Substitutions in a minibinder against ClpS

The target was the bacterial ATP-dependent Clp protease adapter protein ClpS.

Target sequence: MPQVRQKLQKPKLYRVLLLDDDYTPMDFVVFILKNFFKKNFEEATRIMLNIHHNGIGECGTYTYEVAEMKIVQVMECARQNEHPLQCVIEAK

Starting binder sequence: DLEFSPEDSPEVKKLKEKFIEALMKFLKVLLRKYNGEYVPSSEYSRIWREYKKATKEFWKKIKKHGGEKADELIEKIRDKVIKEVIKEMSQ

The two are predicted to dock like this:
């Protein structure tokens, strides 16, 4: 009983990205990377410096549902601390 | 002259040393905060500003030989100093 399995589909993955801004302190960015993306100090610092230097930086790659939850958690935390930090999602 | 050699110029060497010094101070305070130590906001902000200024002055000087090469050099220095700070502060 052959089915339409000829179209090989892998789980679609999404990049979670942080955007640089003029107000969010960089130690807060490191805190976010540690606590929501499980980065060690070296990784968190590299990502933070990349965000600051390039304007944007990748925090991790997840399935859509996980990536969306990360965005909600990060954005809530940032706003509770009165930071304008933006967290966005990008396919691939 | 025609070859990109930022470490050869006395002026570039001086700016590189200032950049590394400011980066060391910044990474040390950042690691202290990462480990949960309290650091006064005014101290952190000053160290961060000094790091930004030193980075900008160094990058501005070396970017004339190619922005991509300048970015790569700064990234290499950052990687080395991050590892040095971790090693030093784990003692």

All structures and effects described here were predicted by computation and evaluated at the binding interface, not measured.

Variant 1. I62S + D79A was predicted to be tolerated, performing about as well as the starting design. Binder position 62, in helix 2, made no lasting contact with the target as either isoleucine or serine. Binder Asp79, in helix 3, had formed a salt bridge with target Arg46, which the short, uncharged alanine could not replace. The bridge may have been worth little, as is common when charged groups can interact with water instead. The starting design remained the incumbent.

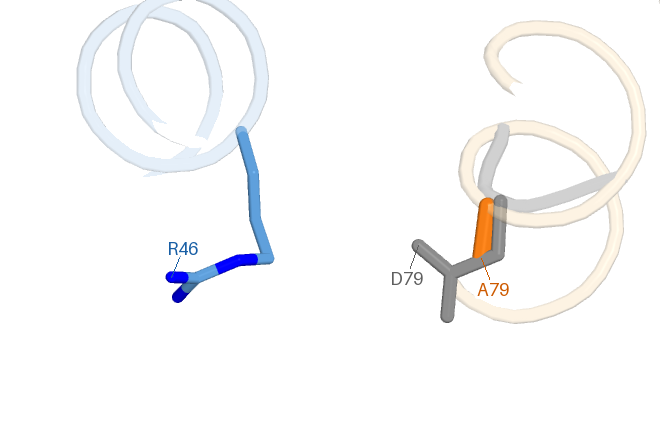
D79A is shown with target Arg46, with the old side chain in gray, the new one in orange and the target residue in blue. The close-ups each come from a single predicted structure, whose polar contacts are dashed; the text follows the consensus of the predictions, so the two can differ.

Variant 2. Y44F outperformed the incumbent in silico. Binder Tyr44, in helix 2, had rested against target Asp27 and hydrogen-bonded to its backbone. Phenylalanine, which lacks the hydroxyl, gave up that bond but kept its ring against Asp27 and also reached target Met26. A hydroxyl must shed water to bond across an interface, so its net benefit can be small, and here nonpolar contact with the methionine was plausibly worth more. Y44F was carried forward in the new incumbent.

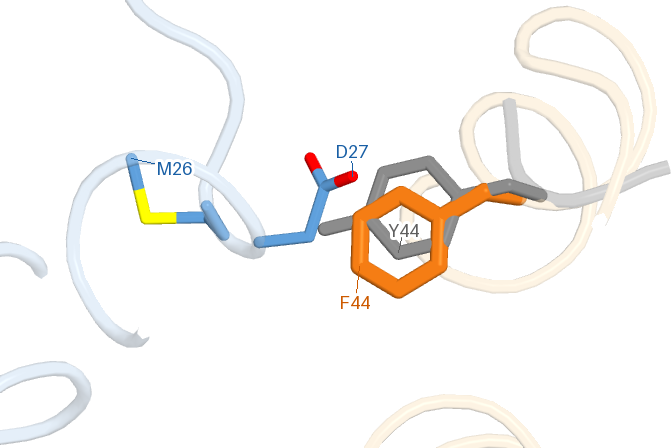
Y44F is shown beside target Met26 and Asp27.

Variant 3. Y34D + I82V was computed to be roughly neutral. Binder Tyr34, in helix 1, had lain against target Val30, Lys34, Asn40 and Phe41, with hydrogen bonds to the backbone of Lys39 and Phe41 and from its own backbone to Lys34. Aspartate kept the Phe41 contact and formed a salt bridge with target Lys34. In helix 3, binder Ile82 had touched target Glu42 and Thr45, whereas valine touched Arg46.

Elsewhere, binder Lys52 met target His52, binder Asp71 and Arg78 gained hydrogen bonds to target His53 and Asn50 respectively, and binder Lys83 left target Glu42. Gains and losses may have cancelled, and neither substitution was kept from this variant.

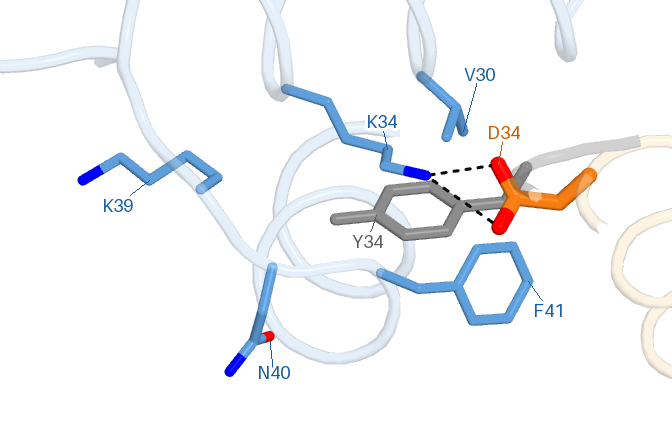
Y34D is shown among target Val30, Lys34, Lys39, Asn40 and Phe41.

Variant 4. With E57A + K61E, predicted binding was essentially unchanged. Both positions lay in binder helix 2, and neither engaged the target consistently before or after substitution, which probably explains why their charges mattered so little. Binder Tyr51 lost its contact with target Leu49 at no evident net cost. The incumbent was retained.

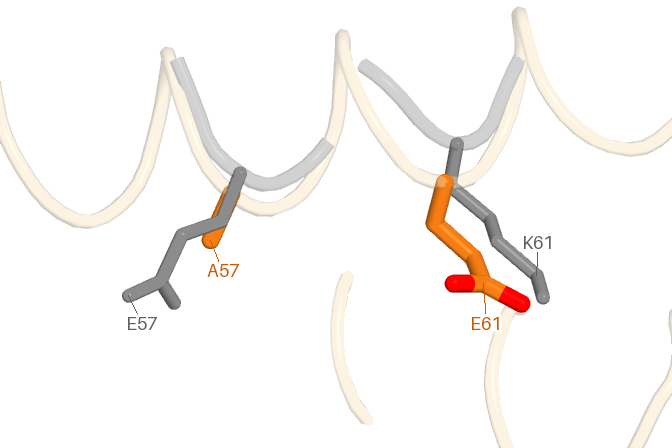
E57A + K61E is shown, with no target residue near enough to be drawn.

Variant 5. Y34N + D71K was expected neither to help nor to hurt. Asparagine at binder position 34 gave up most of the tyrosine's broad contact, but stayed against target Phe41 and hydrogen-bonded to target Lys34. In helix 3, binder Asp71 had only grazed target His53, and lysine likewise only grazed target Asn54. Binder Lys52 and Ile82 picked up contacts with target His52 and Arg46 respectively. As in variant 3, a small polar residue seemed able to stand in for the tyrosine, though again alongside another change. The pair was not adopted.

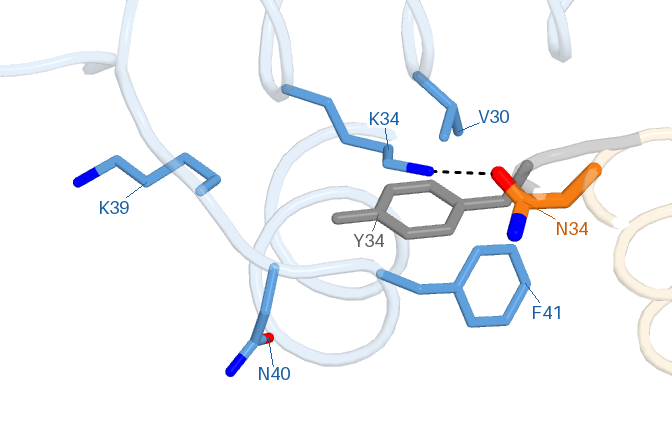
Y34N is shown with target Val30, Lys34, Lys39, Asn40 and Phe41.

Variant 6. F44N was expected to give a weaker binder. Asparagine hydrogen-bonded to target Asp27 but lost the packing that the binder's phenyl ring had made against Met26 and Asp27. A new hydrogen bond from binder Arg78 to target Asn50 did not make up the difference. Both tyrosine and asparagine had now offered a hydrogen bond at position 44, and both fared worse than phenylalanine, suggesting that this site rewarded nonpolar surface over polar bonding. Phe44 stayed.

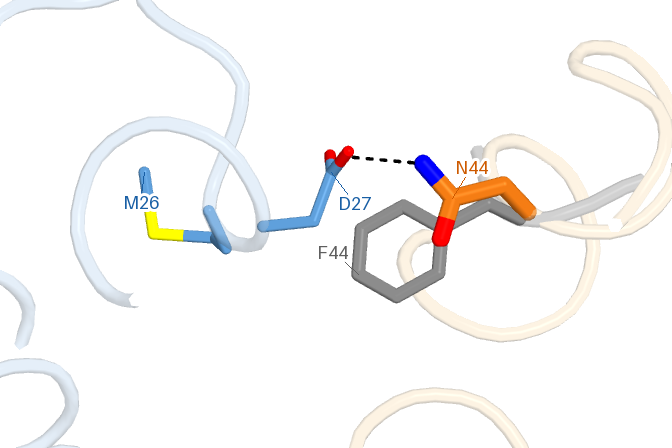
F44N is shown next to target Met26 and Asp27.

Variant 7. L31Y + Y34D was computed to be favorable. In binder helix 1, Leu31 had leaned on target Phe41, and tyrosine did the same with an aromatic ring. Binder Asp34 traded the old tyrosine's wider contacts for a salt bridge with target Lys34, while still lying against that lysine and Phe41. Farther away, binder Lys52 reached target His52, and binder Arg78 hydrogen-bonded to target Asn50 and the backbone of Leu49.

Aromatic contact with a phenylalanine, next to a complementary charge pair, was a plausible source of the gain. However, Y34D had brought no net benefit when paired with I82V, and L31Y was not tested alone, so neither could take sole credit. Both joined Y44F in the new incumbent.

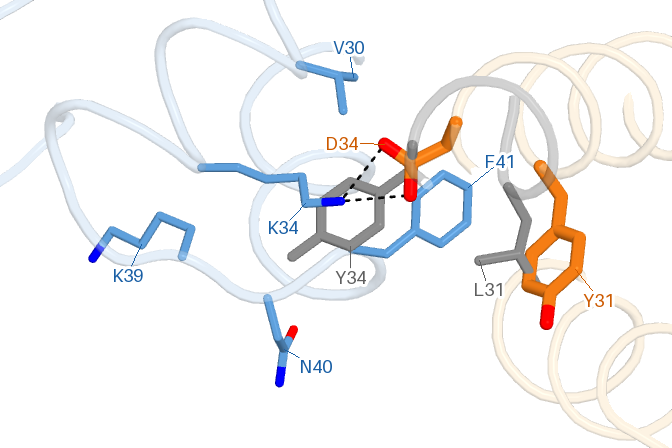
L31Y + Y34D is shown with target Val30, Lys34, Lys39, Asn40 and Phe41.

Variant 8. R78Q performed on a par with the incumbent in silico. Binder Arg78, in helix 3, had lain along target Leu49 and hydrogen-bonded to its backbone and to Asn50. Glutamine preserved the packing without those bonds. This suggested that the bonds were dispensable and probably not the main reason for the gain in variant 7. The incumbent kept Arg78.

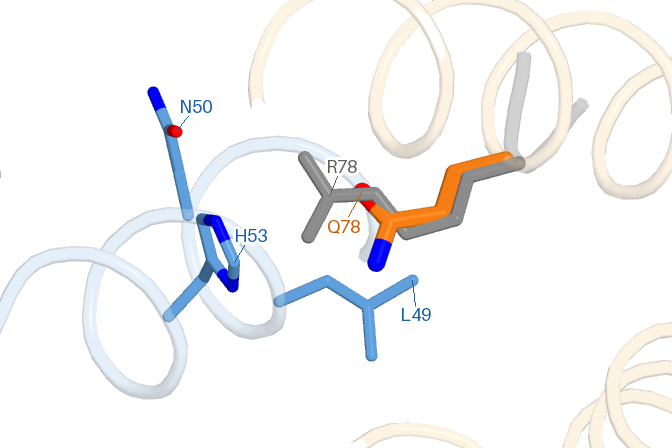
R78Q is shown near target Leu49, Asn50 and His53.

Variant 9. T55S was predicted to be tolerated, with no advantage. Neither threonine nor serine at this position in binder helix 2 held a contact with the target, so removing a methyl group presumably left the interface much as it was. The substitution was set aside.

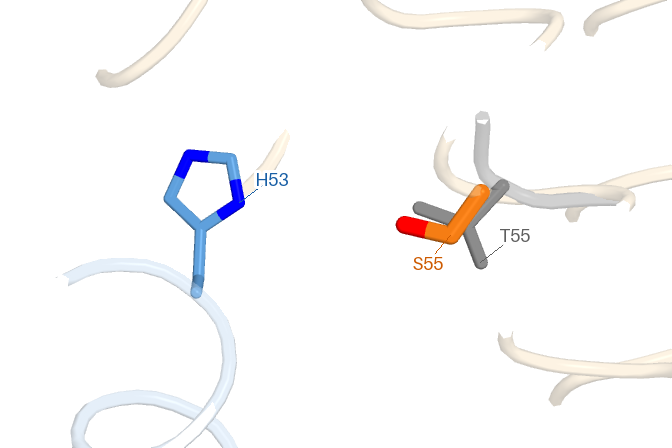
T55S is shown with target His53.

Variant 10. For R49E, the computed effect was neutral. Binder position 49, in helix 2, had no persistent partner on the target with either charge. Elsewhere, binder Lys83 came close to target Arg46, a potentially repulsive pairing of positive charges that carried no apparent net penalty. The incumbent was unchanged.

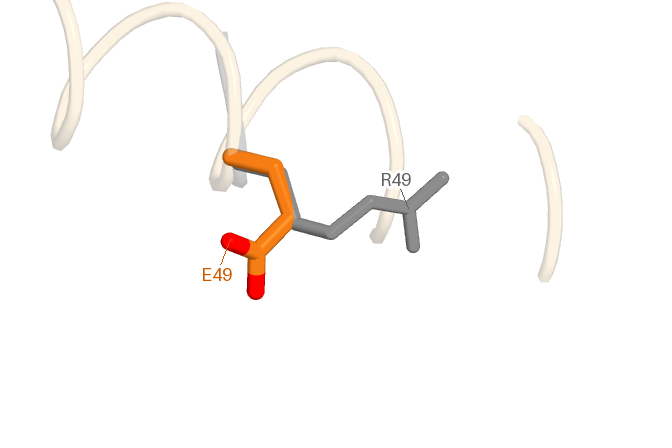
R49E is shown, with no target residue within drawing distance.

Variant 11. L30W underperformed in silico. Binder Leu30, in helix 1, had nestled among target Asp27, Val30, Phe41 and Thr45. Tryptophan retained these partners, extended to target Met26 and Met48, and hydrogen-bonded to Thr45. Its neighbors paid a price: binder Lys33 and Phe44 stopped packing against target Asp27, and binder Asp34 stopped packing against target Lys34. The bulky indole may have propped the surfaces apart, so that a richer set of contacts at one residue meant a poorer fit overall. Leu30 was retained.

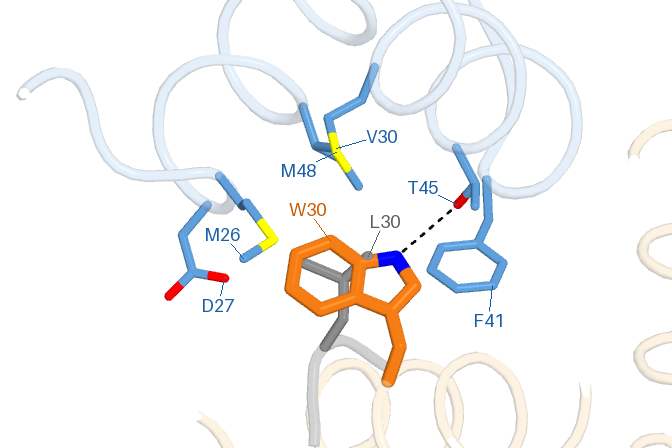
L30W is shown among target Met26, Asp27, Val30, Phe41, Thr45 and Met48.

Variant 12. L23I + I82V was expected to hurt binding. Binder Leu23, in helix 1, had just brushed target Leu49, and isoleucine made no stable contact. Binder Ile82 had spanned target Glu42, Thr45 and Arg46, while the shorter valine reached only Arg46. A backbone hydrogen bond appeared between binder Asp79 and target Arg46, and binder Arg78 lost its bond to the backbone of target Leu49.

Reduced packing at position 82 was one possible cause, but I82V had been part of a neutral pair in variant 3. The beta-branched isoleucine at position 23 might also have disturbed the binder's own helix packing. Neither substitution was carried forward.

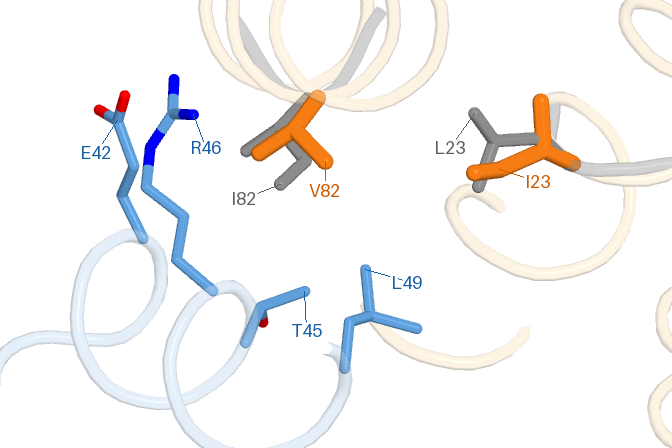
L23I + I82V is shown with target Glu42, Thr45, Arg46 and Leu49.

Variant 13. L30G + I86L was predicted to be severely damaging. With no side chain, binder Gly30 kept only a glancing contact with target Phe41 and lost Asp27, Val30 and Thr45. In helix 3, binder Leu86 met target Phe41 and Glu42 just as isoleucine had. The losses spread: binder Asp34 and Ile82 no longer packed against target Lys34 and Thr45 respectively, and binder Arg78 lost its bond to the target Leu49 backbone. Glycine, which can leave a cavity and destabilize a helix, was the likelier cause, although it was not tested separately. The incumbent stood.

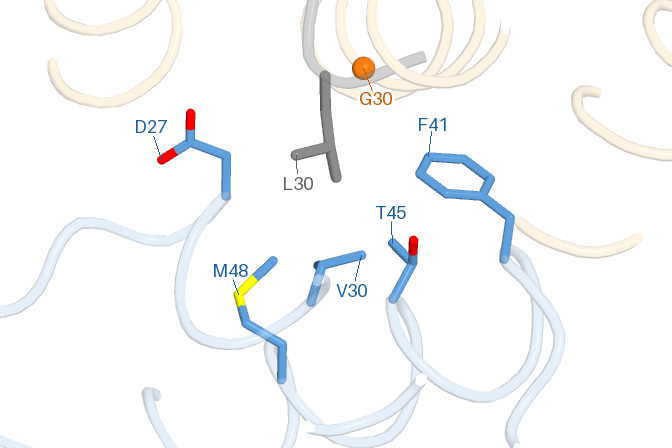
L30G is shown with target Asp27, Val30, Phe41, Thr45 and Met48.

Variant 14. K33N + I82W was expected to be a far weaker binder. In the incumbent, Lys33 of helix 1 had lain against target Asp27 and formed a salt bridge with it, while binder Ile82 had fitted against target Glu42, Thr45 and Arg46. The variant could not be placed reliably on the target, so there were no new contacts to explain the result. Loss of the charge pair, crowding by tryptophan, or both could have been responsible. The pair was discarded.

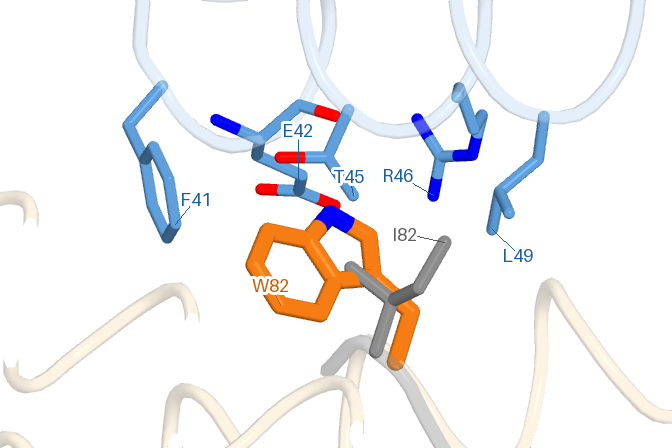
I82W is shown with target Phe41, Glu42, Thr45, Arg46 and Leu49.

Variant 15. L30W + Y51F was computed to be unfavorable. Binder Trp30 again reached beyond the leucine's footprint to target Met26 and hydrogen-bonded to Thr45, while touching Asp27, Val30 and Phe41. In helix 2, binder Tyr51 had rested on target Leu49, which phenylalanine scarcely reached. Binder Phe26, Lys33 and Asp34 lost their packing against target Met48, Asp27 and Lys34 respectively. The pattern resembled that of L30W alone, so crowding by tryptophan could have accounted for the result, leaving the effect of Y51F uncertain. Neither change was kept.

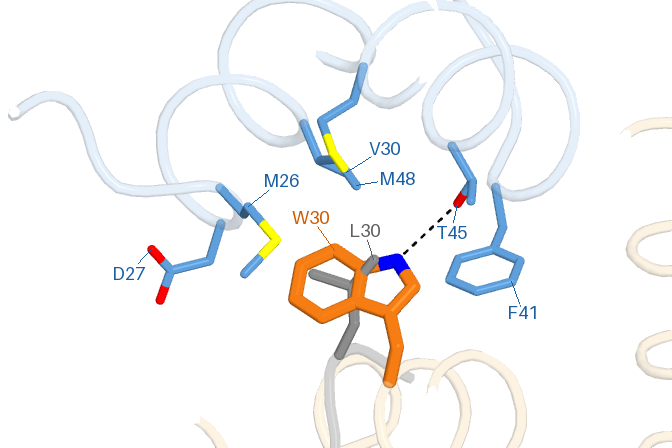
L30W is shown beside target Met26, Asp27, Val30, Phe41, Thr45 and Met48.

Variant 16. L30K underperformed the incumbent by a wide margin in silico. No trustworthy arrangement of the complex emerged, so the lysine's contacts were unknown. The leucine it replaced had sat against target Val30 and Phe41 as well as Asp27 and Thr45, and burying a charge beside those nonpolar residues probably cost more than pairing with Asp27 could repay. Leu30 stayed in place.

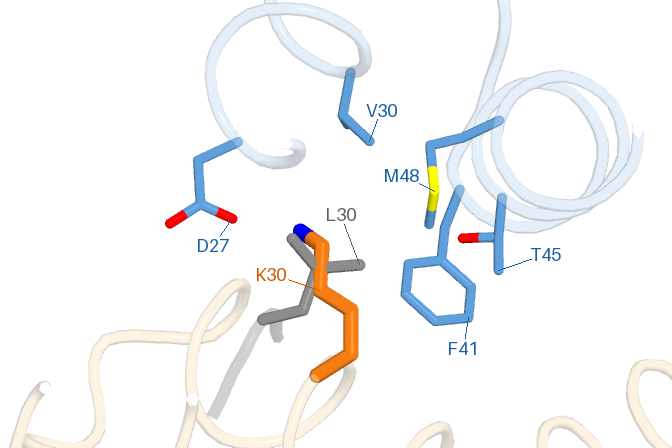
L30K is shown with target Asp27, Val30, Phe41, Thr45 and Met48.

The best design overall was variant 7, which carried L31Y + Y34D + Y44F relative to the start. It was expected to be a far stronger binder than the starting design, and its interface was predicted with confidence.

Final binder sequence: DLEFSPEDSPEVKKLKEKFIEALMKFLKVLYRKDNGEYVPSSEFSRIWREYKKATKEFWKKIKKHGGEKADELIEKIRDKVIKEVIKEMSQ

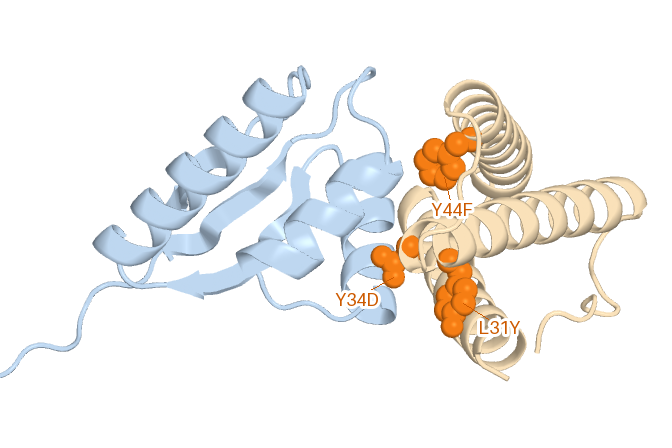
The whole final complex is shown with the target in pale blue, the binder in pale orange and the side chains changed by L31Y + Y34D + Y44F as orange spheres.

Against ClpS, the predictions favored closely fitted nonpolar side chains, bordered by complementary charges. Binder position 30 showed the clearest preference, for a medium-sized hydrophobic residue against target Asp27, Val30, Phe41 and Thr45: leucine fared better than every variant with tryptophan, glycine or lysine there. At binder position 44, facing target Met26 and Asp27, phenylalanine was preferred to tyrosine or asparagine. Binder Tyr31 and Asp34 were favored as a pair, placing an aromatic ring on target Phe41 and a negative charge by target Lys34.

The best model also kept binder Lys33 paired with target Asp27, and binder Ile82 against target Glu42, Thr45 and Arg46, although the evidence for both came only from combined substitutions. Binder Phe26, Trp48 and Tyr51 together covered target Met26, Met48, Leu49 and His52, and binder Ile86 met target Phe41 and Glu42. These contacts suggested a need for aromatic or aliphatic side chains, but none was tested on its own.

The predictions argued against a cavity, a charge or extra bulk at binder position 30, against a small polar residue at 44, and against removing the charge at 33 while enlarging 82. They were largely indifferent to the polar bonds of binder Arg78 and Asp79 and to changes in helix 2 away from the interface. Added contacts or hydrogen bonds were no guarantee of a better predicted binder, particularly when they came at the expense of the surrounding packing.